# Single-residue changes in a nanobody designed against ClpB

The target was the ATP-dependent chaperone ClpB from a mine drainage metagenome, possibly a single domain of it.

Target sequence: MLRAAFRPEFLNRLDEIVIFHALTEPQIEAIVDLQLAQVNRRLAERRIHLTATPAAKRRLAHEGFDPQFGARPLKRTIQRRVVDPLSARLLAGEVRDGAEVRVEASNDEIVLAIGRGKGGA

Starting nanobody, numbered sequentially along the chain: EVQLVESGGGLVQPGGSLRLSCAASDYPVTRFAMGWYRQAPGKGREFVAAILRSGSTVYADSVKGRFTISRDNSKNTVYLQMNSLRAEDTAVYYCAALSLDDGITWYWGQGTQVTVSS

Here is the predicted structure of the unmutated complex.
């Protein structure tokens, strides 16, 4: 009934905007959590645990989510913004077995905060 | 599985320069975070420098300003330019590749000797 008041092209554009803005913060975070779980499984043998703040998850999702390409850019974004910097820290010896790695957002940047586990200083 | 071969080591006087090369085969170096490590006699292996897949670089404090890591994708080779060499830089230098694609996997070269001596 209400759709009859607008042309289909206009409704499609509105639907794209509404769908994009209809994602709740928990839904965005859940999508990112699924991708980060894959990274965590690769780290588990060294007892390295990766977490992300809600702000970092929203930033990753915003950068990596595209209506035309779905979640494919998110995997690449996580590779570029999280996995590659983590590799640098591993190479530099800053991430040891048992480390806690937190992905944080600061302005327009994703940063990694490296802490030792419960036994670290 | 990537294969890494280092070259360019040798004997050099203090204050001199050397350029190390790490030629990779079977996989592009751009698939890995690439690094240089060194091991002096009687000591543990120590991080020297790394170049990320993005091209960003990281250096140990002891070599900042003296060493430069770089990558030539067309030759599938990573370099370590070492300037202002000191006696404490004497070590076997190893190239390393780190992959996080299937767990945490390290690949190592066989090493090249650098000796800084009068």

All structures, and all judgments of whether a change strengthened, weakened or preserved binding, were computed rather than measured.

## 1. D101T

The D101T mutant looked like a large step backward in predicted binding from the starting design, which served as the baseline. D101, in the binder's CDR3, had only grazed the target's R42, yet with threonine the binder could not be placed reliably on the target. So slight a contact did not explain the loss, although the negative charge may have helped near the arginine.

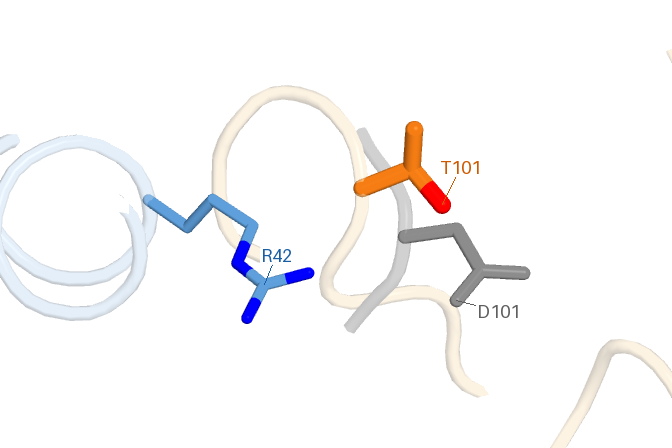
D101T beside the target's R42, with the old side chain in gray, the new one in orange and the target in blue. The close-ups each come from a single predicted structure, whose polar contacts are dashed; the text goes by what most predictions agree on, which may be fewer bonds.

## 2. D101M

With D101M, the binder was predicted to bind far less avidly than the baseline. Methionine put a long, nonpolar chain near the target's R42, and again no dependable complex emerged. Two quite different neutral residues had now fared alike, suggesting that aspartate itself mattered, whether for its charge or for shaping the loop.

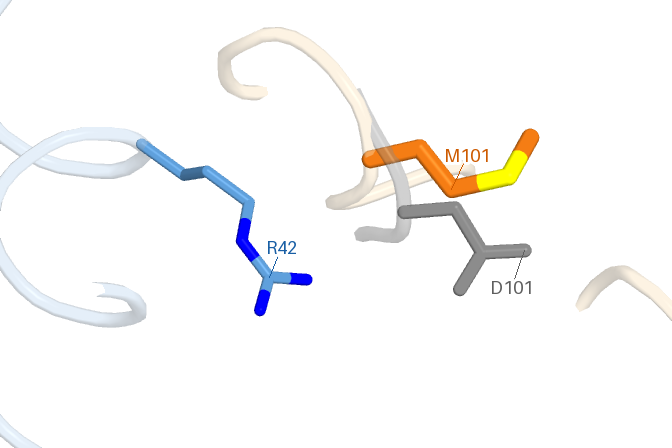
D101M shown with R42 of the target.

## 3. I104P

The binder carrying I104P was expected to bind less avidly than the baseline. I104, in CDR3, had rested against the target's L43 and R46, whereas the proline variant had no well-defined position on the target. Proline restricts the backbone and lacks isoleucine's branched shape, either of which could have spoiled the fit.

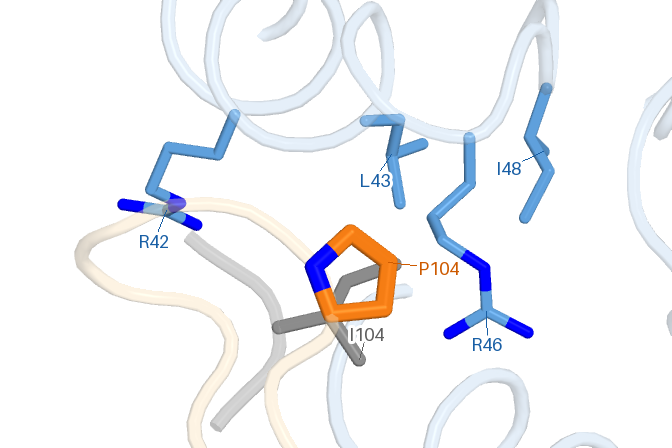
I104P with target residues R42, L43, R46 and I48.

## 4. L52W

Introducing L52W gave much looser predicted binding. L52, in the binder's CDR2, had lain against A88 on a target helix, and with tryptophan the binding arrangement became uncertain. An alanine on a helix allows a partner to approach closely, so the large indole ring plausibly had too little room.

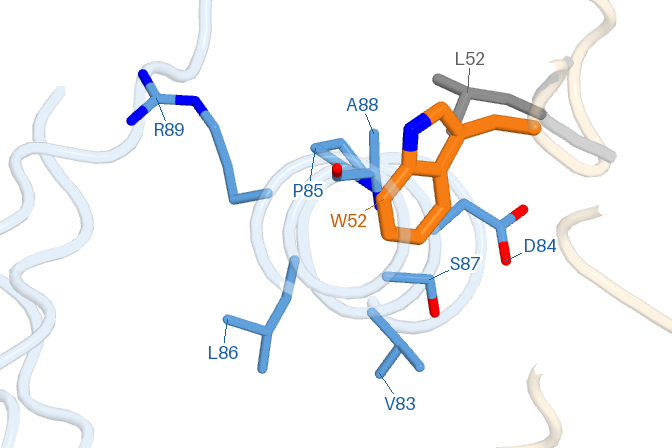
The L52W variant laid onto the earlier design's pose, with target residues V83 to R89.

## 5. L100W

The L100W variant gained a great deal of predicted affinity. L100, in CDR3, had contacted the target's V83, L86, S87 and L90, while its backbone hydrogen-bonded to R42. Tryptophan kept the backbone bond and the contacts with V83, L86 and L90, extended its packing to V39, R42 and L43, and formed a hydrogen bond with S87. The indole appeared to fill a largely hydrophobic space between two helices that leucine had only partly occupied.

Elsewhere in the binder, L52 gained contact with the target's D84 and S87, and the S54 backbone bonded to D84, while A33 eased away from L91. The L100W design became the baseline.

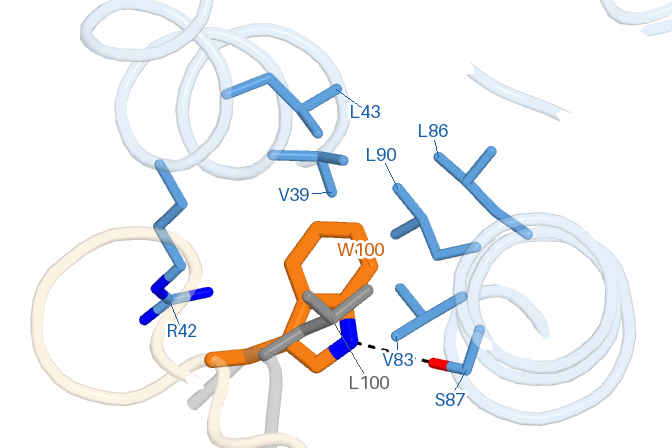
L100W among target residues V39, R42, L43, V83, L86, S87 and L90.

## 6. I104Y

The I104Y mutant looked like a severe setback in the predictions. In the new baseline, I104 lay against the target's L43 and R46, and its backbone hydrogen-bonded to R46 and to the backbone of R42. Tyrosine left no credible model of the complex. Its ring may have been a poor match for a spot where both side chain and backbone sat close to the target.

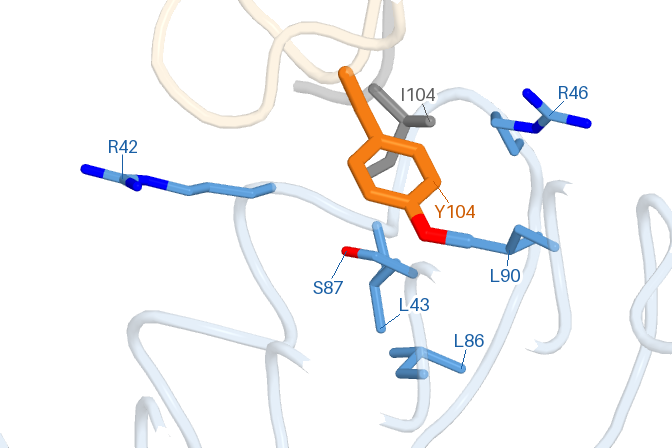
I104Y with target residues R42, L43, R46, L86, S87 and L90.

## 7. L52K

With L52K, the binder was expected to hold the target much more weakly. L52 now touched the target's D84, S87 and A88. Lysine might in principle have paired with D84, but no reliable bound arrangement was found. As with tryptophan, the result suggested that this site needed leucine's compact, nonpolar shape.

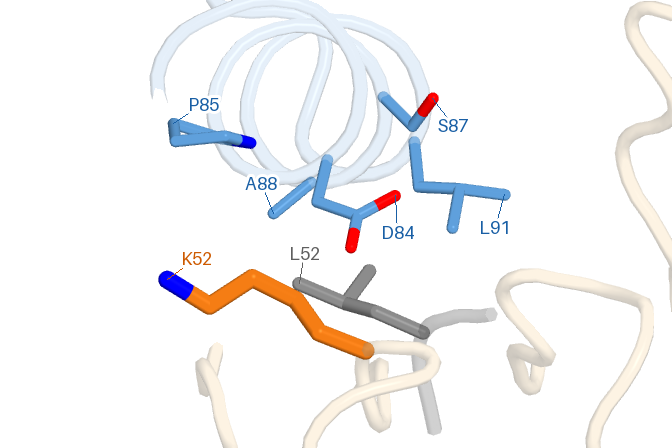
L52K near target residues D84, P85, S87, A88 and L91.

## 8. S54D

The binder with S54D was predicted to bind less avidly than the baseline. S54, in CDR2, had hydrogen-bonded to the target's D84 through both its backbone and its side chain. Aspartate lost these bonds and set one negative charge beside another, and the binder's L52 also lost contact with D84 and S87. Repulsion probably pushed this part of CDR2 off the helix.

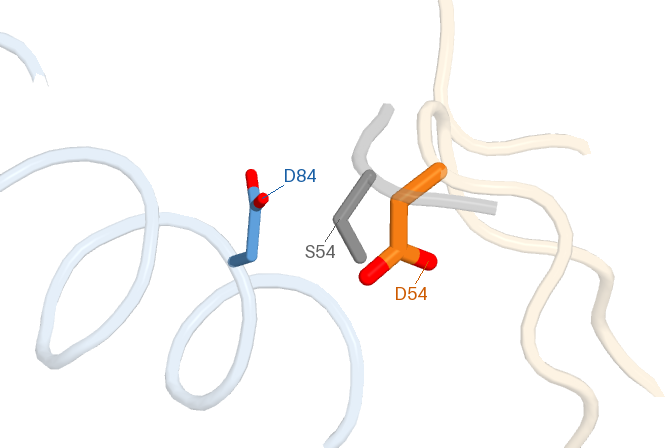
S54D next to the target's D84.

## 9. W106Y

Introducing W106Y left predicted binding about steady. W106, at the end of CDR3, had leaned on the target's L90, whereas tyrosine hydrogen-bonded to the backbone of that residue. The polar contact seemed to compensate for the lost packing. With no clear advantage, the change was not carried forward.

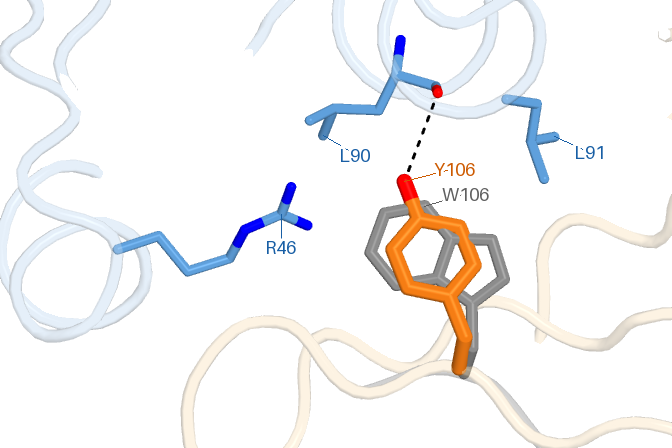
W106Y with target residues R46, L90 and L91.

## 10. L98F

The L98F variant lost predicted affinity. At this CDR3 position, phenylalanine touched the same target residues as leucine had, namely S87, L90 and L91. The differences lay in the binder's CDR2, where L52 lost contact with S87 and S54 lost its hydrogen bonds to D84. The larger ring may have shifted the binder enough to weaken the neighboring loop's hold.

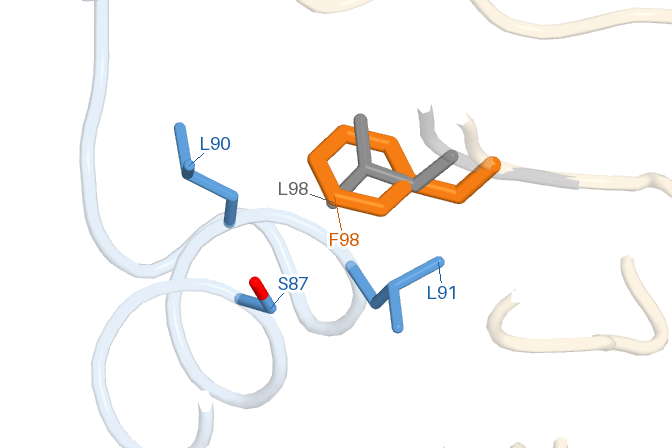
L98F with target residues S87, L90 and L91.

## 11. I104M

The I104M mutant looked far poorer than the baseline in predicted binding. In place of isoleucine's contacts with the target's L43 and R46 and its backbone bonds to R42 and R46, methionine yielded no trustworthy complex. Since methionine is hydrophobic and similar in size, this result, together with proline and tyrosine, pointed to a need for isoleucine's particular branched shape.

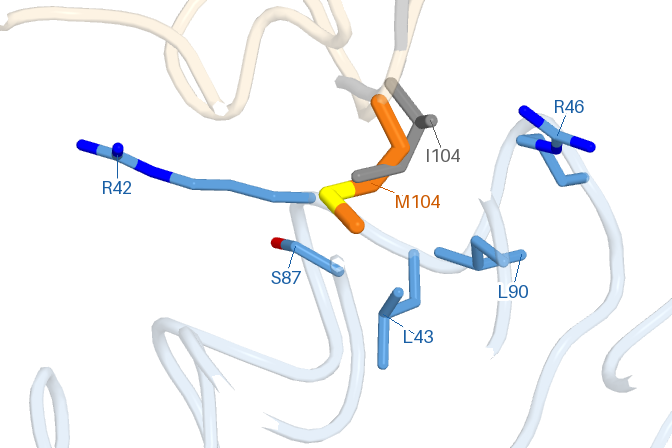
I104M with target residues R42, L43, R46, S87 and L90.

## 12. G103S

With G103S, the binder was predicted to bind the target more avidly. G103, in CDR3, had merely brushed the target's R42. Serine reached E45, in a target loop, making both close contact and a hydrogen bond, and the backbone of the binder's D101 gained a bond to R42. A hydroxyl suits a carboxylate partner, and replacing glycine may also have steadied CDR3. The design carrying both L100W and G103S became the baseline.

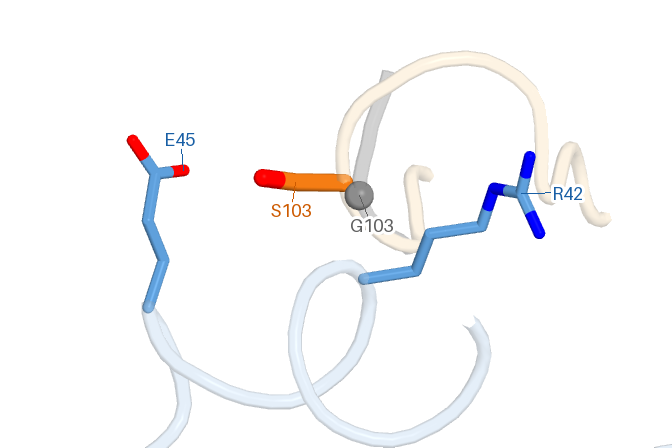
G103S with the target's R42 and E45.

## 13. L52Y

The binder with L52Y was expected to bind far less avidly than this baseline. Leucine had fitted against the target's D84, S87 and A88, but the tyrosine variant could not be positioned with any certainty. Its hydroxyl offered a possible partner for the polar residues there, yet the bulk of the ring probably outweighed any such benefit.

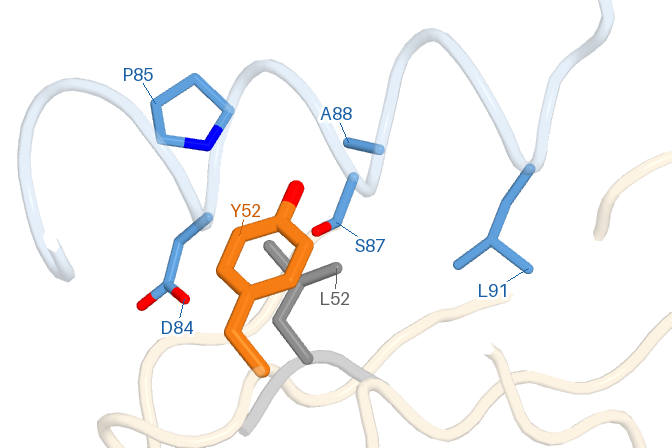
L52Y near target residues D84, P85, S87, A88 and L91.

## 14. L52F

Introducing L52F also loosened predicted binding sharply. Phenylalanine preserved the nonpolar character of the residue facing the target's D84, S87 and A88, and still no convincing complex resulted. Polarity alone therefore could not account for the losses at this position. Every replacement was longer or bulkier than leucine, which made limited space the simplest inference.

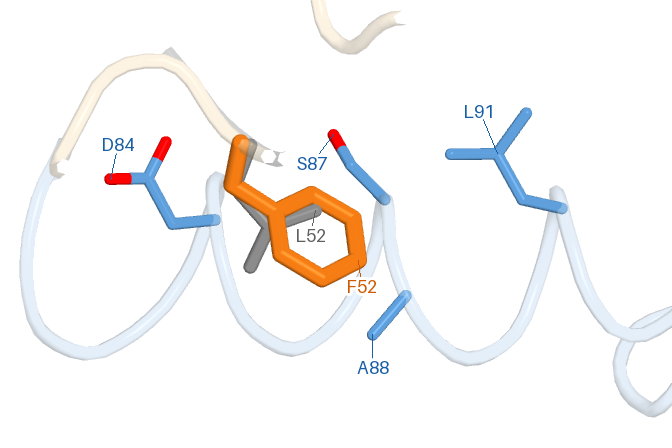
L52F near target residues D84, S87, A88 and L91.

## 15. W100L

The W100L variant, which restored the original leucine, lost much of its predicted affinity. Of tryptophan's broad contacts across both target helices, only that with L90 remained, and the hydrogen bonds to R42 and S87 disappeared. The binder's W106 gained contact with L91 but lost R46, and S103 no longer pressed against E45. Serine at 103 thus did not make up for the missing indole, which seemed to anchor the surrounding loop.

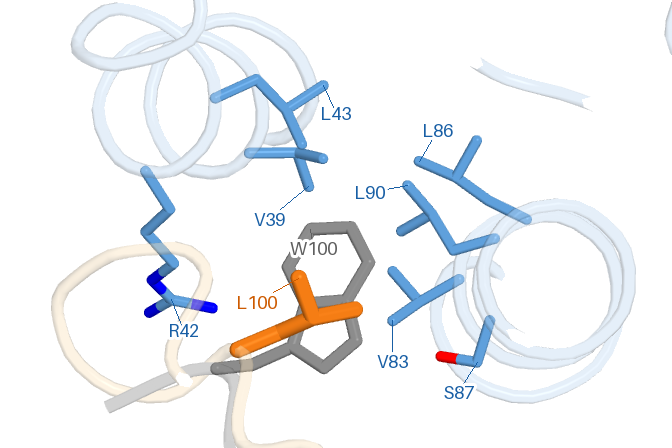
W100L among target residues V39, R42, L43, V83, L86, S87 and L90.

## 16. D102S

The D102S mutant looked essentially unchanged in predicted binding. Aspartate and serine at this CDR3 position each made only glancing contact with the target's R42. The backbone bond from the binder's D101 to R42 was lost at no evident cost, so neither that bond nor the charge at 102 appeared essential. The baseline kept D102.

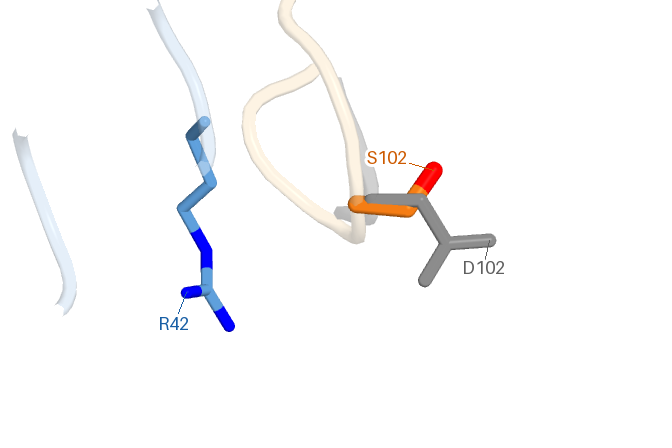
D102S beside the target's R42.

## 17. A33M

With A33M, the binder was predicted to bind much less avidly. A33, in CDR1, had sat just within reach of the target's S87 and L91, and methionine left the placement of the binder unresolved. What might have seemed a gap to fill was probably too narrow for a long side chain.

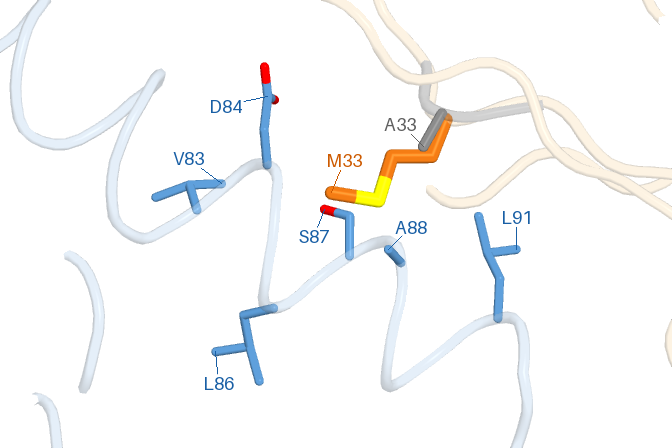
The A33M variant laid onto the earlier design's pose, with target residues V83, D84, L86, S87, A88 and L91.

## 18. W100V

The binder with W100V was expected to bind far more weakly than the baseline. Tryptophan had spanned the target surface from V39 and L43 to V83, L86 and L90, with hydrogen bonds to R42 and S87, whereas valine gave no reliable bound structure. Like leucine, it was hydrophobic but presumably too small to bridge the helices.

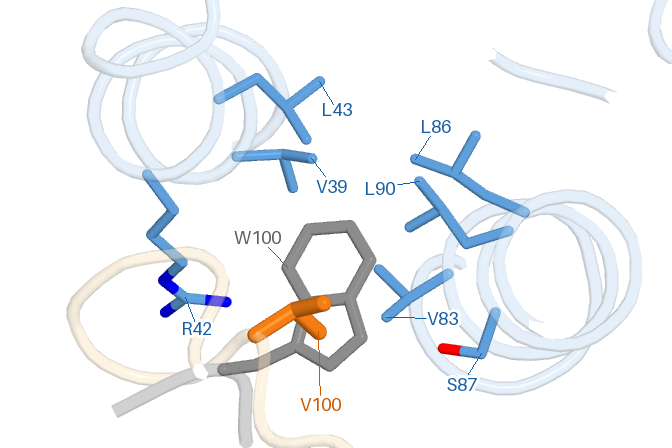
W100V among target residues V39, R42, L43, V83, L86, S87 and L90.

## The final design

The best design carried L100W and G103S. It was predicted to bind far better than the starting nanobody, and its interface was modelled with confidence.

Final sequence: EVQLVESGGGLVQPGGSLRLSCAASDYPVTRFAMGWYRQAPGKGREFVAAILRSGSTVYADSVKGRFTISRDNSKNTVYLQMNSLRAEDTAVYYCAALSWDDSITWYWGQGTQVTVSS

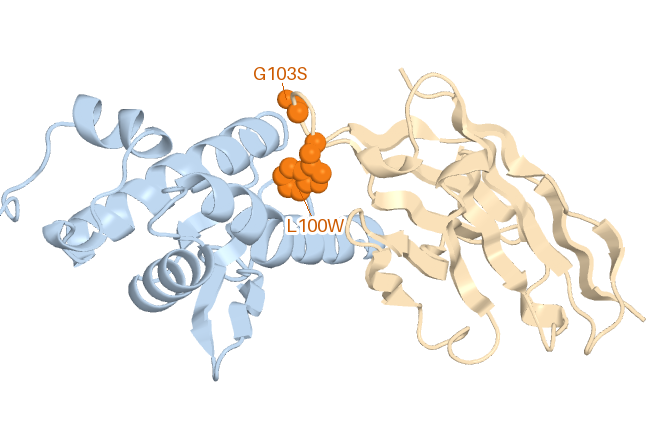
The whole final complex, with the target in pale blue, the binder in pale orange and the side chains that differ from the start as orange spheres.

## What the predictions favor against this target

Above all, the predictions favored tryptophan at binder position 100, filling the hydrophobic surface formed by the target's V39, L43, V83, L86 and L90 and hydrogen-bonding to S87. Around it, they favored a close fit over added bulk: isoleucine at 104 against L43 and R46, leucine at 98 against S87, L90 and L91, leucine at 52 against D84, S87 and A88, and a small alanine at 33. The binder's framework residues Y37 and F47 covered L91, with F47 also reaching A92, but neither was varied.

At the target's acidic residues, the predictions favored small hydrogen-bond donors, with serine at 54 for D84 and serine at 103 for E45. Aspartate was preferred at 101, for reasons the contacts left unclear. Position 102 tolerated serine, and position 106 accepted either tryptophan or tyrosine beside L90.

The changes to avoid, by these predictions, were shrinking residue 100, enlarging residues 33, 52 or 98, replacing D101 or I104, and placing a negative charge next to the target's D84.